# Side-chain swaps in a minibinder for a Pseudomonas AlpA family phage regulatory protein

The target is an AlpA family phage regulatory protein from Pseudomonas: MPANSLNEPVEFLRLPAVKLITGLGTTKIYQMAKDGSFPHQVKLGGRSVAWVKSEVLEWNRKQVNRSRGHGLPPPNDQQPMSNQG

The starting binder is: SLVGALSPETLELLIEFMAESMGESKEEVRAELAKMSDEELMKAVRTWLKDIADDLGDPKMRKIYNALKEIEAIYLRMVQ

The predicted pose of the binder on its target:
Amino acid sequence: MPANSLNEPVEFLRLPAVKLITGLGTTKIYQMAKDGSFPHQVKLGGRSVAWVKSEVLEWNRKQVNRSRGHGLPPPNDQQPMSNQG
Amino acid sequence: SLVGALSPETLELLIEFMAESMGESKEEVRAELAKMSDEELMKAVRTWLKDIADDLGDPKMRKIYNALKEIEAIYLRMVQ
């Protein structure tokens, strides 16, 4: 372990935990990860995947802000993936 | 082989699921399946079954889960 990495923990979530934390189902998670509106999975080897916990939690924060508008404008970033027609 | 014993419908569901879950093209998945041992495929199938077991209210995920269970059943008959 590098001594200078102590304040950069990366935690992974497997799919069941991602579903629990976000309220999304598997189909939606994969679809949105593919189109860039949800964090993309990380390959862990052996055909396993996971998501970075901080990225999932940040996505959650953006959804709350978008829904309520508290202190920040709604995110304006991700409609284009649904427009490619 | 296990892949060779699958119905076309089950194989297609497996390929689509693998492509989505791993972020790979269907062409890459087909190449990977051609190289995988039956044991390697079954380890992956069992992991996926655990991962999606709580999605069975979603019809798409239920079809995938049932296809994976069918693959497991076929494998168990082959190794008896």

All structures and outcomes here are computed predictions, untested by experiment.

## E24K

Is the E24K mutant predicted to bind more strongly or more weakly than the starting design, our initial baseline?

More weakly. The binder's loop residue E24 forms a salt bridge with target K43, and with lysine there the model finds no reliable pose. Facing one positive charge with another probably turns attraction into repulsion.

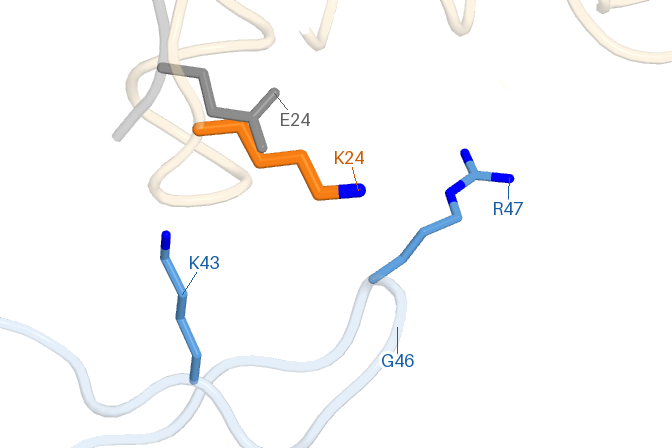
E24K beside target K43, G46 and R47, with the old side chain gray, the new one orange and target residues blue. These views use one predicted model apiece and draw its polar contacts as dashes; the text counts only contacts that most of the models share.

## M61N

What is the expected effect of M61N on binding?

It is expected to diminish binding. M61, in binder helix 4, rests against target T26, whereas the mutant cannot be placed with confidence. Asparagine may be too short and polar to replace that packing.

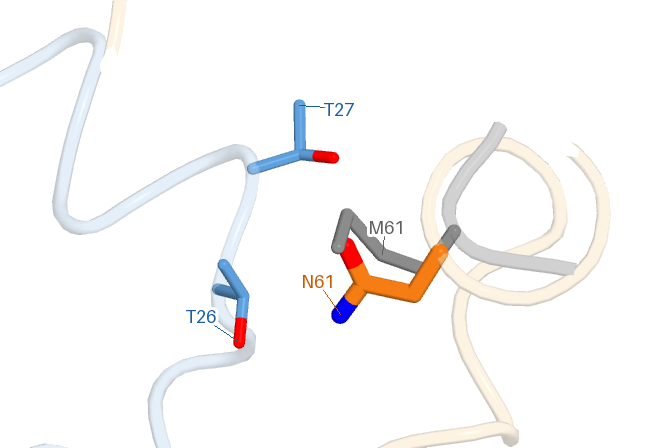
M61N laid onto the baseline pose, with target T26 and T27.

## K60E

True or false: K60E costs the binder some predicted binding.

True. K60, in binder helix 4, lies against target T27, and the mutant's placement is uncertain. No salt bridge is broken, so the contacts leave it unclear whether lost packing or reversed charge is responsible.

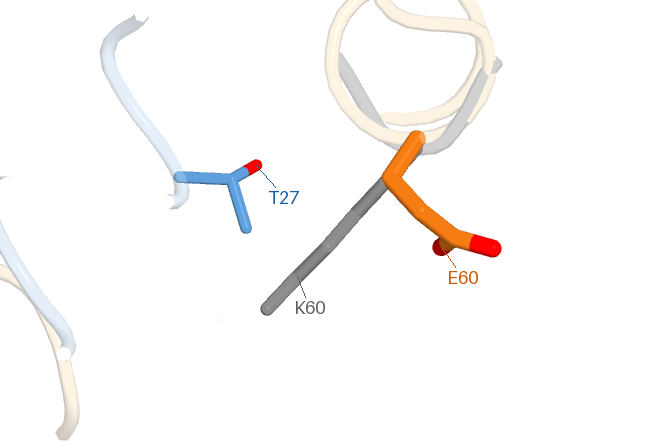
K60E laid onto the baseline pose, with target T27.

## D55Y

What happens to binding with D55Y?

Predicted binding decreases. The binder's loop residue D55 touches target K19, pairs with its charge and hydrogen-bonds to target T26. The mutant has no dependable pose, plausibly because tyrosine is both uncharged and much bulkier.

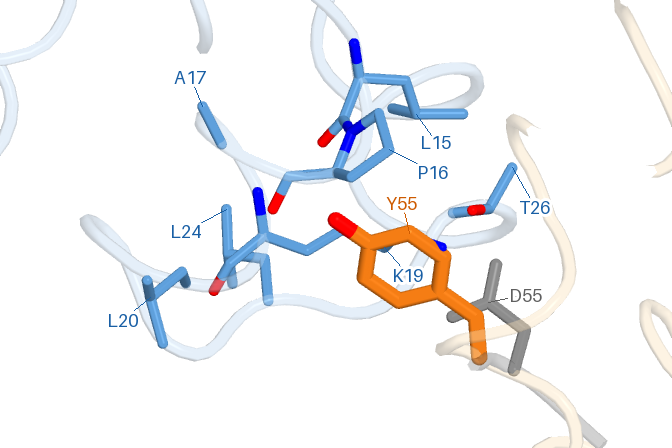
D55Y overlaid on the baseline pose, with target residues including L15, K19 and T26.

## D51A

Does D51A make a stronger binder than the baseline, or a weaker one?

A weaker one, as modelled. D51, in binder helix 3, makes a salt bridge to target R14, packing contact with target L15 and a backbone hydrogen bond to target K19. Alanine cannot pair with arginine, though the mutant's pose is too uncertain to show what else changes.

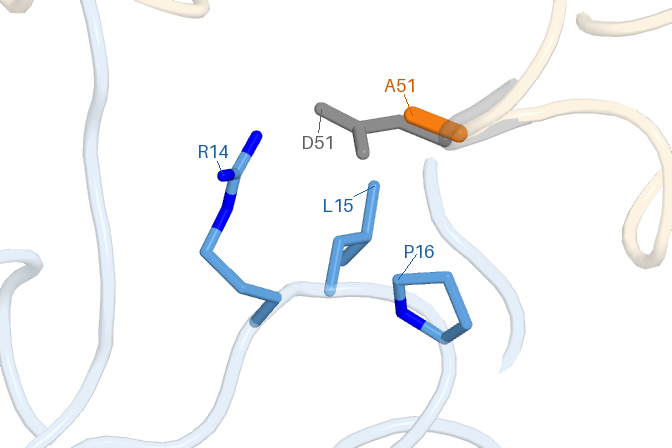
D51A overlaid on the baseline pose, with target R14, L15 and P16.

## M22L

How is M22L expected to affect binding?

It is expected to enhance binding. Methionine and leucine at this site in binder helix 1 both lean on target R47, so the contacts do not explain the gain. Leucine's lower flexibility may help. This mutant replaces the starting design as the baseline.

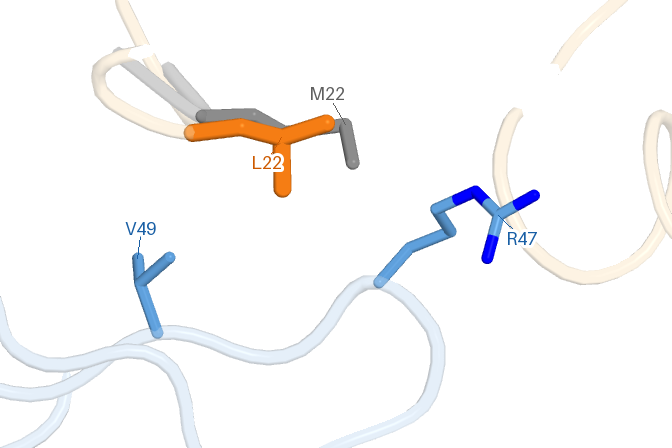
M22L with target R47 and V49.

## F17Y

True or false: F17Y sacrifices some binding.

False; predicted binding rises greatly. F17, in binder helix 1, only grazes target Y30, while tyrosine packs against it and hydrogen-bonds to it. Elsewhere, binder E24 gains packing against target K43, binder W48 gains a hydrogen bond to the backbone of target R47, and binder D51 adds to its salt bridging with target R14. The added hydroxyl may help the whole interface settle. F17Y joins M22L in the baseline.

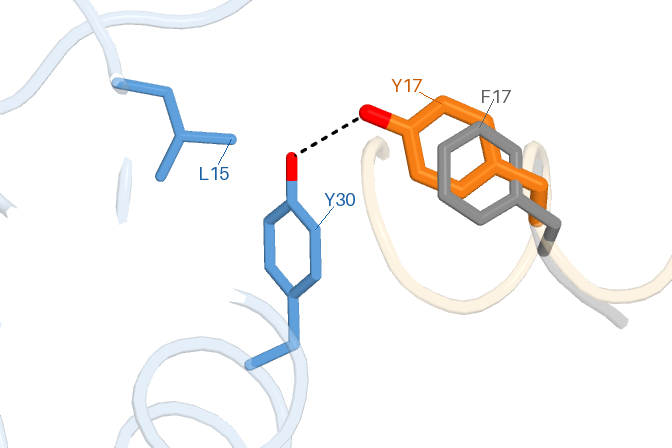
F17Y with target L15 and Y30.

## K60E with F17Y and M22L

What happens when K60E is introduced into this baseline?

Predicted binding falls sharply. Binder K60 now only brushes target T27, yet the mutant has no trustworthy pose. So light a contact does not account for the loss. Another negative charge near the binder's D54, D55 and D58 might unsettle their loop.

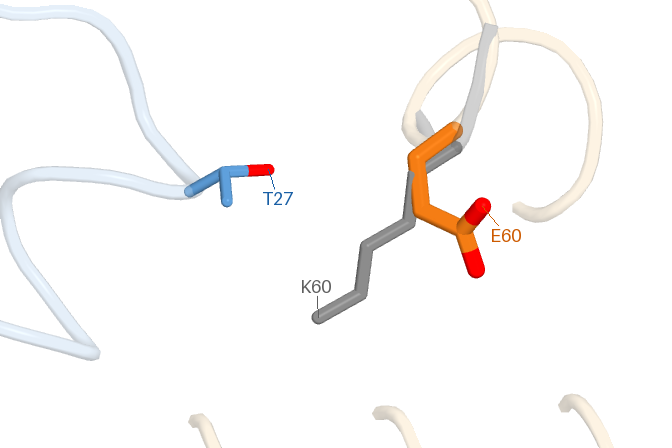
K60E superimposed on the baseline pose, with target T27.

## I52Q

Is the I52Q mutant a stronger or a weaker binder?

A far weaker one, by prediction. I52, in binder helix 3, makes only glancing contact with target L15, K19 and T26, and the model cannot confidently place the mutant. Isoleucine may provide hydrophobic support beneath the interface that polar glutamine cannot.

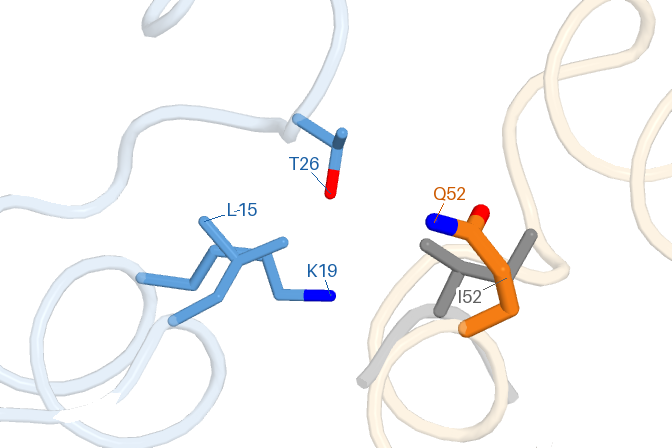
I52Q superimposed on the baseline pose, with target L15, K19 and T26.

## D51V

What effect should we expect from D51V?

It is expected to diminish binding greatly. Binder D51 engages target R14, L15 and K19, but no reliable pose emerges with valine. Like alanine, valine has no charge to offer R14, which is the likely shared problem. Its branched side chain also suits helices poorly.

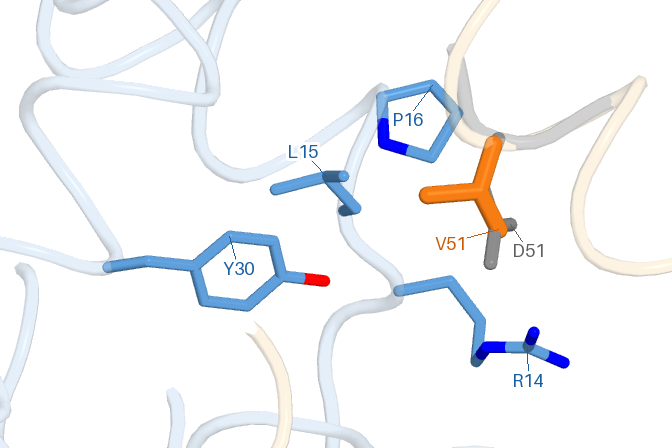
D51V laid onto the baseline pose, with target R14, L15, P16 and Y30.

## D55S

True or false: D55S costs binding.

True, and the predicted loss is large. Binder D55 holds a salt bridge to target K19 and a hydrogen bond to target T26, while the mutant's position is unresolved. Since small serine and large tyrosine both do worse, missing charge is a likelier cause than size alone.

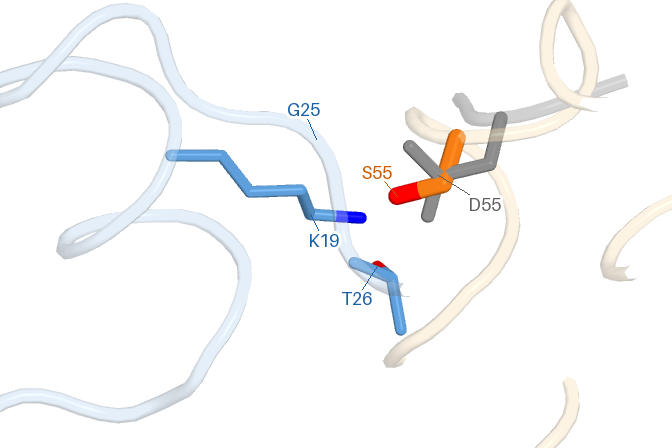
D55S laid onto the baseline pose, with target K19, G25 and T26.

## E20M

What happens to binding if we introduce E20M?

Predicted binding increases. E20, in binder helix 1, sits against target Y30 and makes a backbone hydrogen bond to target Q41. Methionine keeps only the packing, and binder Y17 also loses its hydrogen bond to Y30. A nonpolar neighbor may suit the aromatic ring well enough to outweigh those losses. E20M is carried into the baseline.

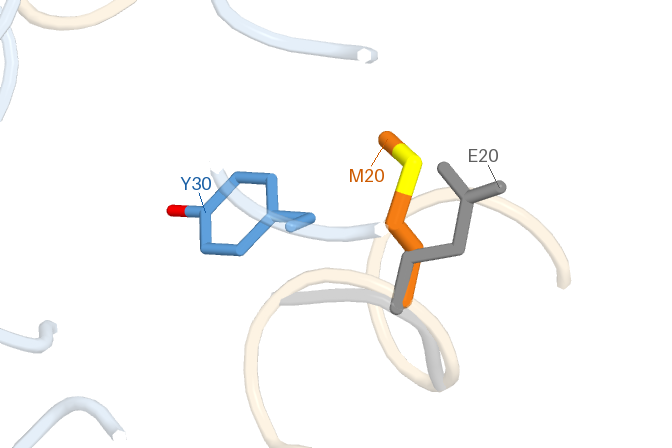
E20M with target Y30.

## D51A with F17Y, E20M and M22L

Against this baseline, is the D51A mutant stronger or weaker?

It is predicted to be far weaker. Binder A51 keeps the packing against target L15 and the backbone hydrogen bond to target K19, losing only the salt bridge to target R14. That points to the charge pair as aspartate's main contribution.

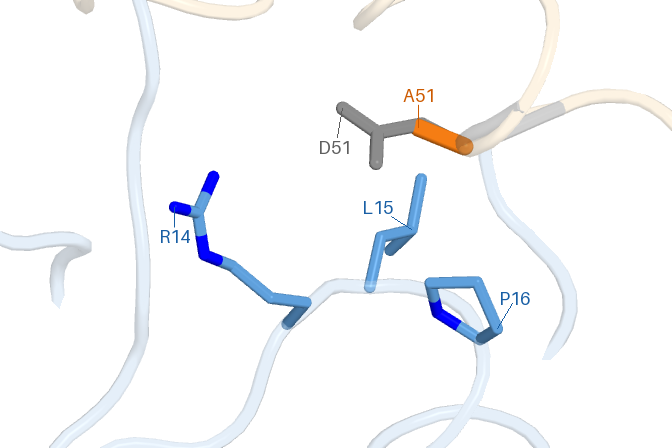
D51A with target R14, L15 and P16.

## S21M

What is the expected effect of S21M?

Essentially no change in binding is expected. In binder helix 1, methionine keeps serine's contact with target Y30 and backbone hydrogen bond to target Q41, and also reaches target V49. However, binder L22 shifts from target R47 to K43, and binder E24 stops packing against K43. Gains and losses appear to cancel, and the baseline keeps S21.

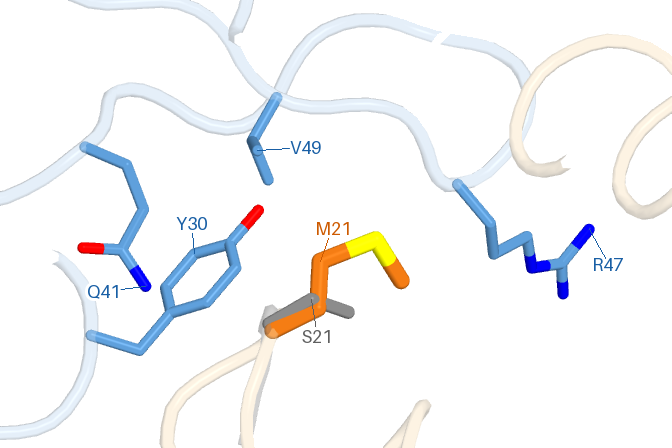
S21M with target Y30, Q41, R47 and V49.

## L22F

True or false: L22F gives up some binding.

False; predicted binding is about the same. Binder L22 touches target R47, and phenylalanine extends to target K43 and V49 as well. Binder E24 loses its packing against K43, so the ring may simply redistribute contact. The baseline keeps L22.

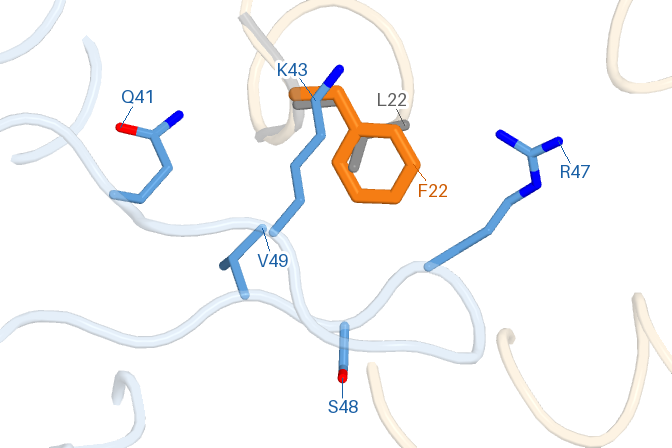
L22F with target Q41, K43, R47, S48 and V49.

## E24D

What happens to binding with E24D?

Predicted binding stays roughly level. The shorter aspartate in the binder's loop gives up packing against target K43 but preserves the salt bridge. Together with E24K, this suggests that charge matters more than length here. The baseline keeps E24.

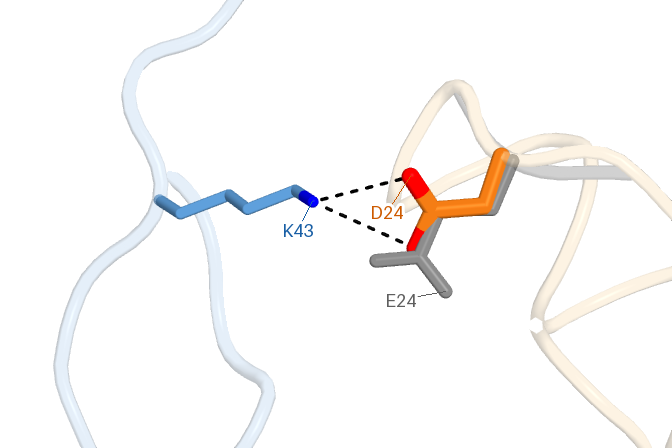
E24D with target K43.

## F17Y, E20M and M22L together

The best design of the series carries these three swaps and is predicted to bind far better than the start, with a confidently modelled interface.

Its sequence is: SLVGALSPETLELLIEYMAMSLGESKEEVRAELAKMSDEELMKAVRTWLKDIADDLGDPKMRKIYNALKEIEAIYLRMVQ

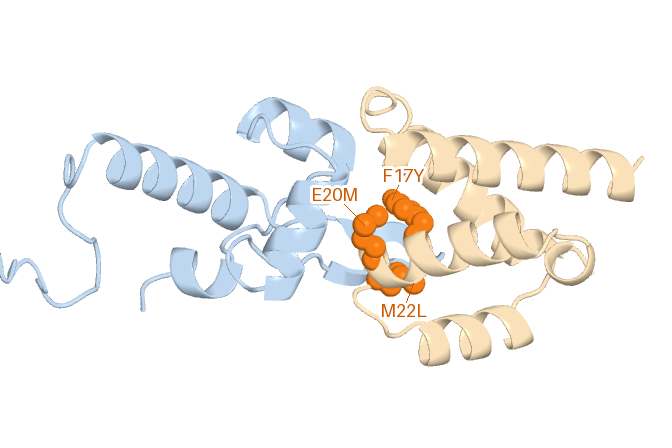
The whole final complex, with the target pale blue, the binder pale orange and the side chains from F17Y, E20M and M22L as orange spheres.

The predictions favor acidic binder residues facing the target's positive charges: D51 for R14, D55 for K19, and either glutamate or aspartate at position 24 for K43. Along binder helix 1, they favor tyrosine at 17 and methionine at 20 against target Y30, with leucine or phenylalanine at 22 against target R47. Extra bulk from S21M or L22F reaches more of the target without improving predicted binding.

Near target T26 and T27, the predictions favor keeping the binder's hydrophobic I52 and M61 and its K60, even where direct contact is slight. They argue against removing the charge at 51 or 55, reversing it at 24 or 60, and placing a polar amide at 52 or 61.